# A nanobody against a BrnT family toxin

Look first at a phenylalanine near the end of a helix, where all three of our nanobody's binding loops meet. It belongs to our target, a bacterial BrnT family toxin.

The target: MSFEQAAEAFFDPFLKIIDASQRDETRDAMIGRDDIGRLLFVVHLLFEDDGIRLISARRATREERRFYENE

The starting nanobody: QVQLQESGGGVVGPGGSLRLACAFSGRISGITGMAWFRQTPGEERDFVAAISRRTGSASYGDFVEGRFTITRDNAKNTVNLQMNFLKPEDTADYYCAALSLLSPDYLRLYWGQGTQVTVSS

Backbone model:
């Protein structure tokens, strides 16, 4: 899926953020619904200037959906 | 590179209505979504509403409870927030925001200057 489509999920009011850091690299993952209702898992970097670099985007797994739904 | 200009704030009595507008200018071709947030002094910004530029799909914060409607006009590069049945707890600074894809893998969130809404008896 394109990052243009994935960007819409950052406006999901029920989105969840989890730490996706590895070794010496700080990353977050966002689980949120896009503008057509797909639940996405988006790995990204957040910058102080309100910038977001997208690393990867995919549909959420069943376990990630359960996490999103249970808060 | 994106400029946002809010308008429509003011003072209104409980149960009243206001219509906020936000105009976007500059490098607007990358905008994917538009939103309204609000903030009271000493608190973090609260999500009010968002709308997809591409599909017009809208979402709302829980406190909205069906009272507000976000709309967009892509031809005029505006987003509006119709606020009905206003309550004193809706008193806040309201900020327009735009999420723009600046390159294939980089987003930036842009903010307006805010417009004050005051609901008082």
């Amino acid at each position: 899926m394109s990052f243009e489509q994935a960007a819409e999920a950052f406006f999901d009011p029920f989105l969840k953020i989890i730490d996706a850091s590895q070794r010496d690299e700080t990353r977050d993952a966002m689980i949120g619904r896009d503008d057509i209702g797909r639940l996405l898992f988006v790995v990204h970097l957040l910058f102080e200037d309100d910038g977001i670099r997208l690393i990867s985007a995919r549909r959420a797994t069943r376990e990630e959906r359960r996490f999103y739904e249970n808060e | 590179q994106v400029q946002l200009q809010e308008s429509g704030g003011g003072v209104v009595g409980p149960g009243g209505s206001l219509r906020l507008a936000c105009a976007f200018s500059g490098r607007i071709s990358g905008i994917t979504g538009m939103a309204w947030f609000r903030q009271t002094p000493g608190e973090e910004r609260d999500f009010v509403a968002a709308i997809s530029r591409r599909t017009g799909s809208a979402s709302y914060g829980d406190f909205v409870e069906g009272r507000f409607t976000i709309t967009r006009d892509n031809a005029k590069n505006t987003v509006n927030l119709q606020m009905n049945f206003l309550k004193p707890e809706d008193t806040a600074d309201y900020y327009c925001a735009a999420l723009s894809l600046l390159s294939p893998d980089y987003l930036r969130l842009y903010w307006g200057q805010g417009t004050q809404v005051t609901v008082s008896s």

That residue is target Phe11. Nearby, the nanobody's CDR2 meets target Asp35, and CDR3 pairs with the strand carrying target Ile52. Numbering runs sequentially along each chain, without an antibody scheme.

Every structure and outcome here is computed, and no binding has been measured. Each round modifies the baseline, our best design so far.

## The hydrophobic patch under CDR3

We begin with R53H+D105V+L107Q. Binder Arg53 has no stable partner, Asp105 forms a salt bridge with the target's own Arg53, and Leu107 nestles among target Ala7, Phe10, Ile52 and Leu54. Predicted binding is sharply reduced, with no reliable placement of the nanobody. Losing a charge pair and putting an amide into a greasy patch could both contribute.

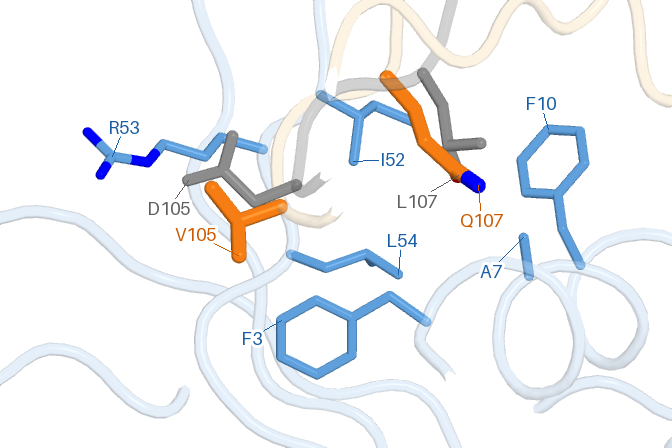
L107Q and D105V, old side chains gray and new ones orange, with target Phe10, Ile52 and Arg53 in blue. Only one of the repeated predictions is pictured each time, with dashes for its possible hydrogen bonds; the text goes by what most predictions agree on, which may be fewer bonds.

Next comes R54N+T55H+L107V, pairing the same leucine with two CDR2 residues: Arg54, salt-bridged to target Asp35, and Thr55, which grazes it. Predicted binding is essentially unchanged, and the baseline stays. Val107 keeps only target Ile52, but Asn54 hydrogen-bonds to target Glu8 and His55 to Asp35, perhaps compensating.

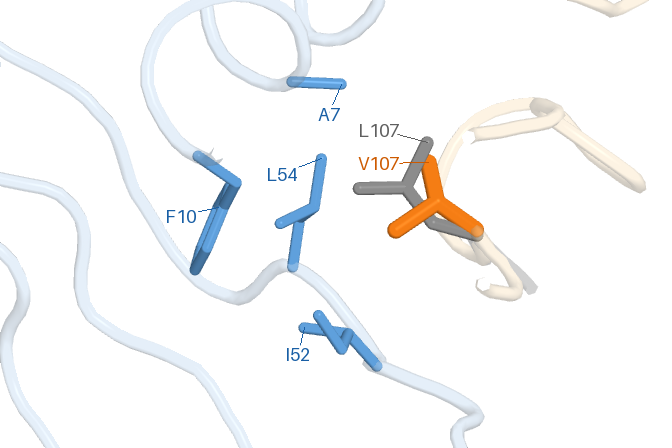
L107V among target Ala7, Phe10, Ile52 and Leu54.

In M34G+S59Q+L99P, binder Met34 brushes target Phe11, Leu99 rests against it, and Ser59 meets target Pro13. This reduces predicted binding. Pro99 still reaches Phe11, but Gln59 only skims the surface, and binder Arg108 loses its salt bridge to target Asp49. Glycine and proline may unsettle the loops.

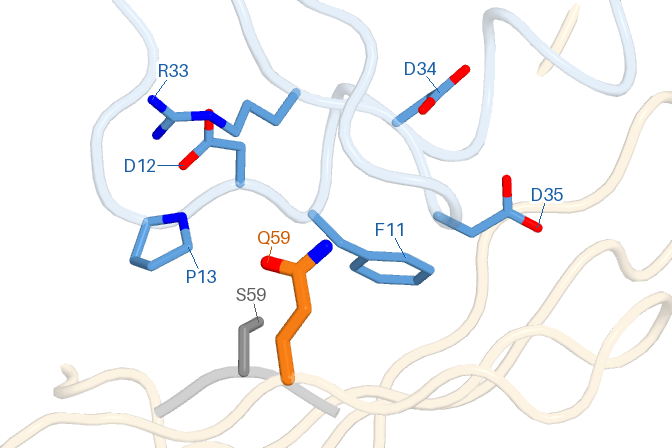
S59Q near target Phe11, Pro13 and Asp35.

Now take A35T+Y106W. Binder Ala35 touches target Phe11, while Tyr106 lies across target Phe47, Gly51, Ile52 and Arg53. Predicted binding is reduced. Thr35 keeps its contact, but Trp106 holds only target Phe47 and Arg53, and binder Ser52 releases target Asp35. The added bulk may shift the nanobody.

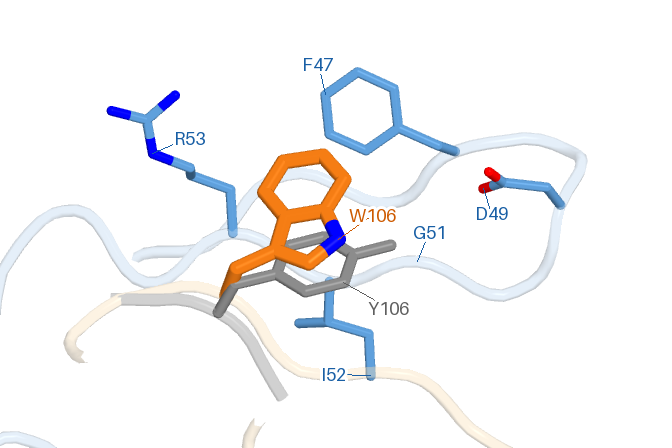
Y106W beside target Phe47, Ile52 and Arg53.

T32Y+L99F+L107I changes binder Thr32, at the fringe of the target helix, along with the leucines on target Phe11 and in the hydrophobic patch. We see a large reduction in predicted binding and no trustworthy complex. Two new rings might crowd the helix, though we cannot separate their effect from the isoleucine's.

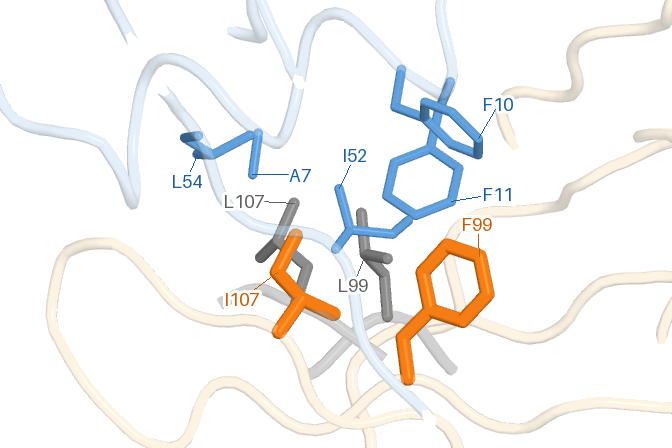
L107I and L99F with target Phe10, Phe11 and Ile52.

With T55E+L101H+L107T, we replace binder Thr55 near target Asp35, Leu101 against target Glu4, and Leu107 in its patch. Predicted binding is greatly reduced, leaving the arrangement uncertain. Glutamate may repel Asp35, and threonine brings a hydroxyl to a nonpolar surface.

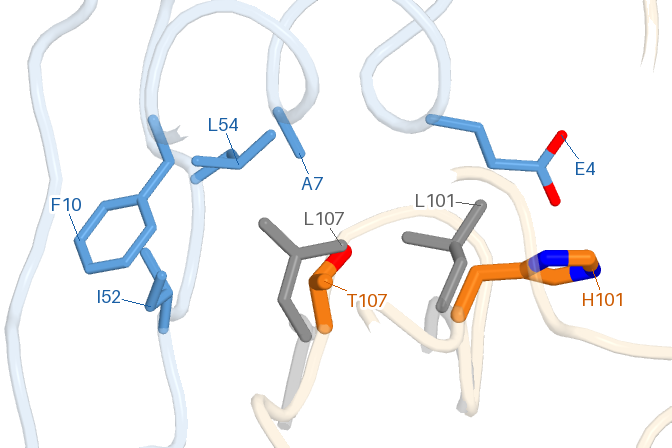
L107T and L101H with target Glu4, Phe10 and Leu54.

## The helix face and its neighboring strand

Consider T32I+S52R+L107F. Binder Thr32 skims the helix, Ser52 hydrogen-bonds to target Asp35, and Leu107 sits between helix and strand. Predicted binding is improved, and this becomes the baseline. Ile32 meets target Glu4 and Phe11, while Arg52 lies against Phe11 and pairs with target Glu8. Phe107 reaches target Phe3 and Glu4, keeping the backbone bond to Ile52. Broader coverage of the helix probably helps, but no single replacement can claim the gain.

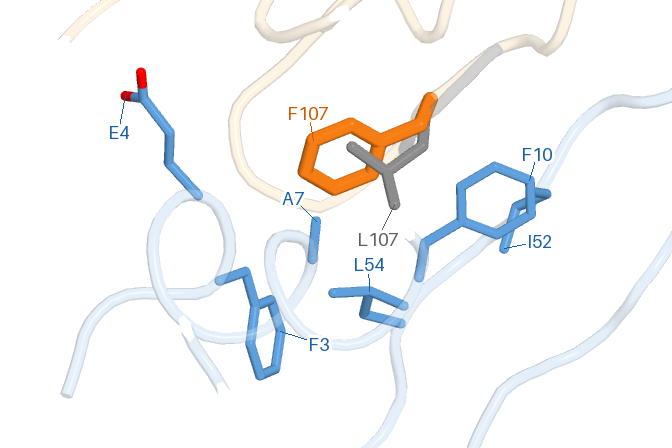
L107F among target Phe3, Glu4, Ala7 and Leu54.

In S59Y+L101I+P104T, binder Ser59 starts out hydrogen-bonded to the backbone of target Phe11, while Leu101 and Pro104 graze target Glu4 and Phe3. The round reduces predicted binding. Ile101 gains contact with Glu4, but Tyr59 loses the hydrogen bond, and binder Phe47 and Ala50 leave Phe11. A small hydroxyl side chain may fit position 59 better.

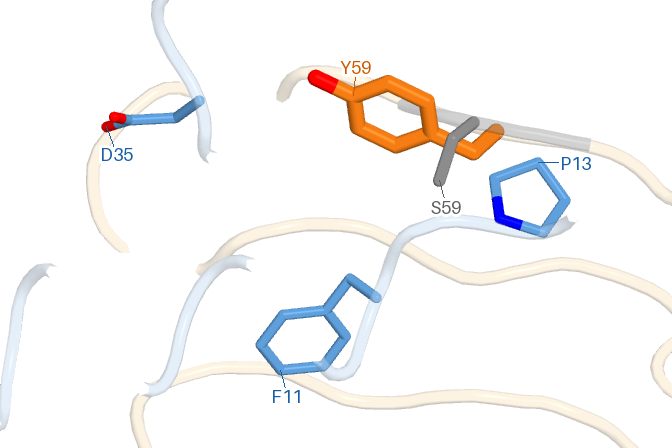
S59Y beside target Phe11 and Pro13.

I32S+Y106F+F107L alters the binder's two helix contacts Ile32 and Phe107, plus Tyr106 on the target strand. Here predicted binding is reduced. Phe106 keeps the tyrosine's partners and Leu107 resumes its earlier ones, but Ser32 hardly reaches the target. Thinner helix coverage is a plausible cause.

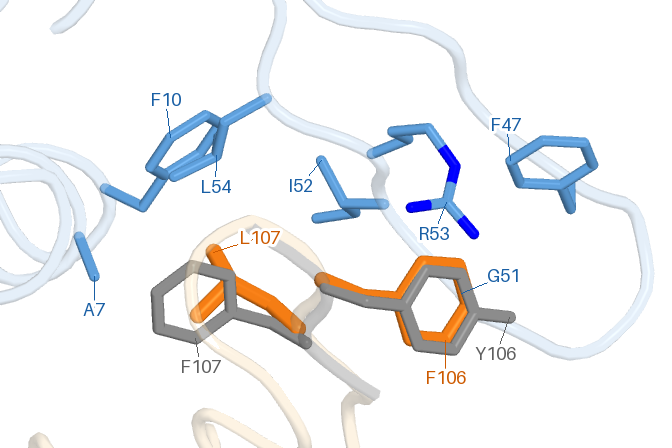
F107L and Y106F with target Phe10, Phe47 and Ile52.

Y106S+F107Y+L109S stays within CDR3, where Tyr106 covers the strand, Phe107 meets the helix and Leu109 touches target Phe10. Predicted binding is severely reduced, and no dependable structure emerges. All three replacements add polarity, which likely weakens hydrophobic packing.

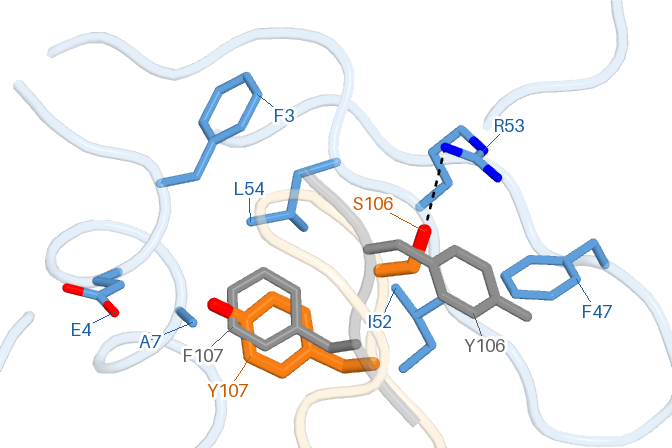
F107Y and Y106S with target Phe3, Phe47 and Leu54.

Then we have T55I+L109F, at binder Thr55, just within reach of target Asp35, and Leu109, on target Phe10. The pair improves predicted binding and joins the baseline. Ile55 contacts target Asp35 and Ile36, bonding to the aspartate through its backbone. Phe109 spans target Phe11 and Ile52. The extra packing may outweigh the loss of binder Arg52's salt bridge.

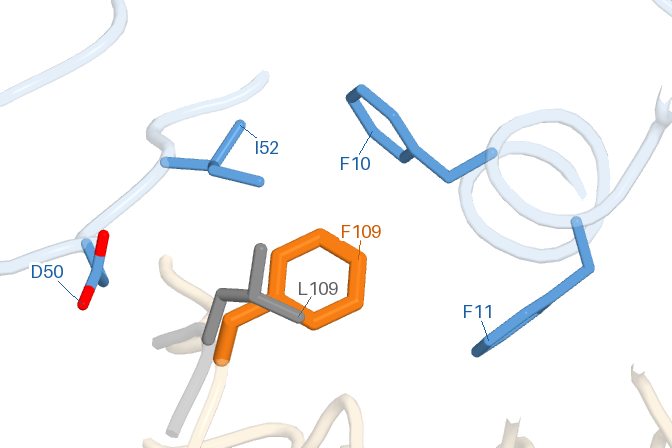
L109F among target Phe10, Phe11 and Ile52.

## CDR2 and the aspartate loop

A35G+S57K replaces binder Ala35, against target Phe11, and Ser57, which holds target Asp35 through both backbone and side chain. Predicted binding is strongly reduced. Gly35 loses Phe11, Lys57 bonds only to Asp35's backbone, and binder Arg52 and Arg54 shed hydrogen bonds. Both a methyl group and a polar network may matter here.

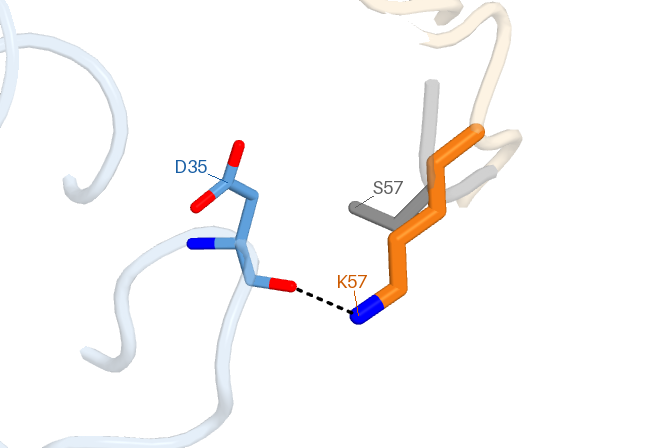
S57K beside target Asp35.

R53H+G56S+S57F surrounds the same aspartate, which binder Arg53 brushes and both Gly56 and Ser57 hydrogen-bond. The result is reduced predicted binding. None of the new residues holds a stable contact, suggesting that the turn no longer cradles Asp35, even though binder Arg54 regains its salt bridge there.

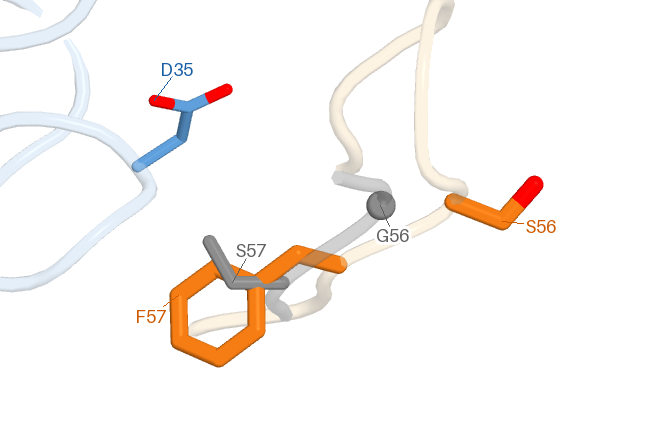
S57F and G56S around target Asp35.

## The CDR3 rim and the center of the site

Turn to I28T+L101A+Y106L. Binder Ile28 has no lasting contact, Leu101 grazes target Glu4, and Tyr106 spreads over target Phe47 and the strand. Predicted binding is improved, so all three carry forward. Thr28 stays unengaged, Ala101 settles against Glu4, and Leu106 keeps only target Arg53. Binder Ile32 and Leu99 gain helix contacts, so smaller side chains may allow closer seating, though the contacts do not fully explain the gain.

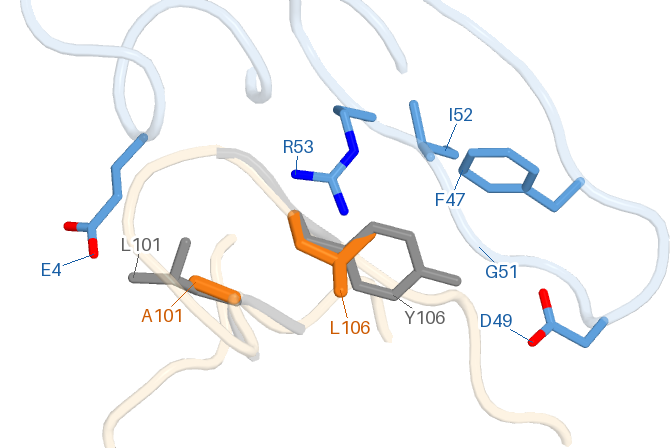
Y106L and L101A with target Glu4, Phe47 and Arg53.

In G33Y+L106I+F107K, binder Gly33 borders target Phe11, Leu106 touches target Arg53, and Phe107 occupies the hydrophobic patch. Predicted binding is heavily reduced, without a credible docking arrangement. Burying a lysine is probably costly, and tyrosine may crowd Phe11.

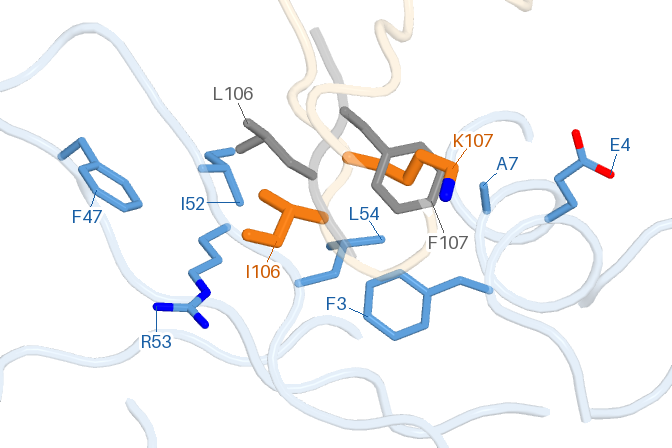
F107K and L106I with target Phe3, Ala7 and Arg53.

G33A+L106V revisits that glycine by target Phe11 and that leucine on target Arg53. These replacements reduce predicted binding. Ala33 now touches Phe11 and Val106 switches to target Phe47, but binder Leu99 loses target Ala7 and Phe10. One new contact may displace more useful ones.

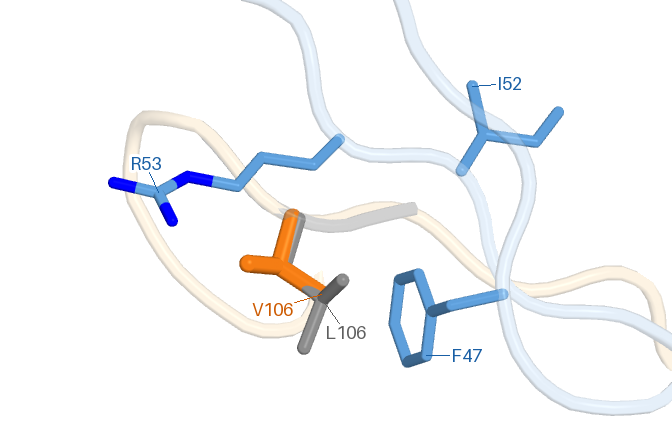
L106V near target Phe47 and Arg53.

R52S+F107L restores two starting residues. Binder Arg52 bonds to the backbones of target Glu8 and Arg33, while Phe107 covers target Phe3, Glu4, Ala7 and Leu54. The reduction in predicted binding is large. Ser52 bonds only to target Asp35, and Leu107 leaves the start of the helix. This supports the arginine and phenylalanine as a pair without separating them.

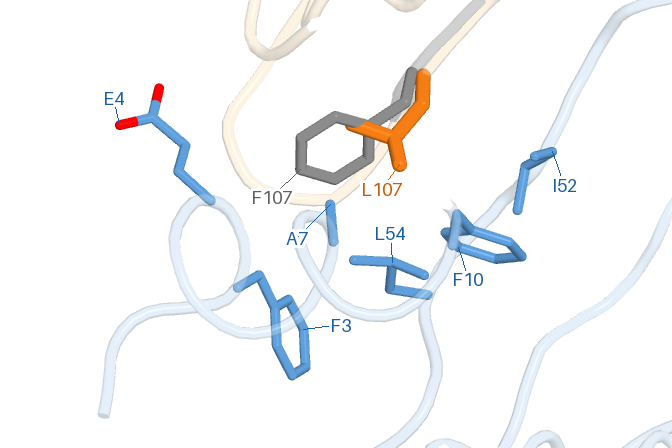
F107L among target Phe3, Glu4, Phe10 and Ile52.

R54S+S59D+L99Y changes binder Arg54, now salt-bridged to target Glu8, Ser59, bonded to target Phe11's backbone, and Leu99, on target Ala7, Phe10 and Phe11. Predicted binding is sharply reduced. Tyr99 adds target Ile52 and Ser54 hydrogen-bonds to target Glu8 and Asp35, but Asp59 disengages, and binder Gly56 and Ser57 lose their backbone bonds to Asp35. A more negative CDR2 probably suits this acidic surface poorly.

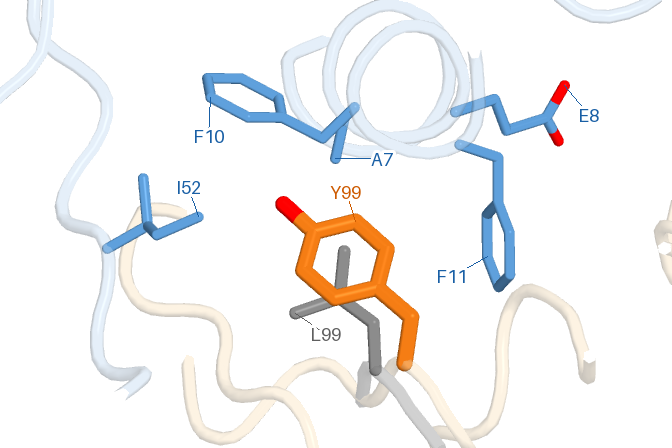
L99Y among target Ala7, Phe10, Phe11 and Ile52.

## The whole interface

The best design carries I28T+T32I+S52R+T55I+L101A+Y106L+L107F+L109F. Its predicted binding is greatly improved over the start, and its interface is modelled with confidence.

Its sequence: QVQLQESGGGVVGPGGSLRLACAFSGRTSGIIGMAWFRQTPGEERDFVAAIRRRIGSASYGDFVEGRFTITRDNAKNTVNLQMNFLKPEDTADYYCAALSALSPDLFRFYWGQGTQVTVSS

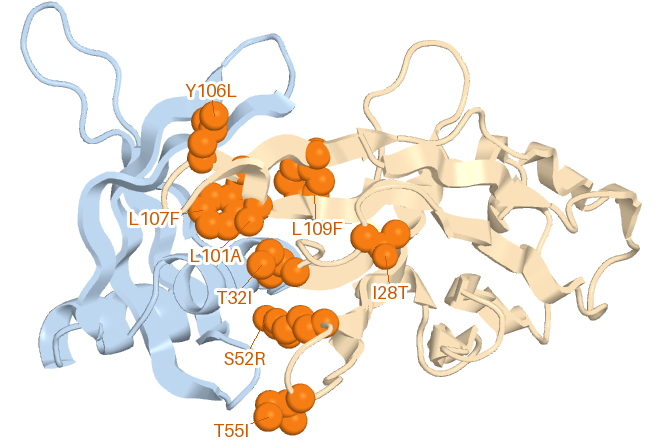
The final complex, target pale blue and binder pale orange, with side chains that differ from the start as orange spheres.

So what does this target want? Since replacements always come in groups, preferences at single positions remain inferences. The predictions favor hydrophobic cover for the target helix and Phe11, supplied by binder Ile32, Leu99, Phe107 and Phe109, with small residues at 33, 35, 50 and 101. Along the strand, they favor CDR3 backbone pairing, flanked by salt bridges from binder Asp105 to target Arg53 and from binder Arg108 to target Asp49. Leucine suffices at binder position 106.

In CDR2, they favor arginines at 52 and 54 facing target Glu8, an Ile55, Gly56 and Ser57 turn around target Asp35, and serine at 59. They disfavor combinations that put polar or charged side chains at 107, add bulk or negative charge at 59, or disturb that turn.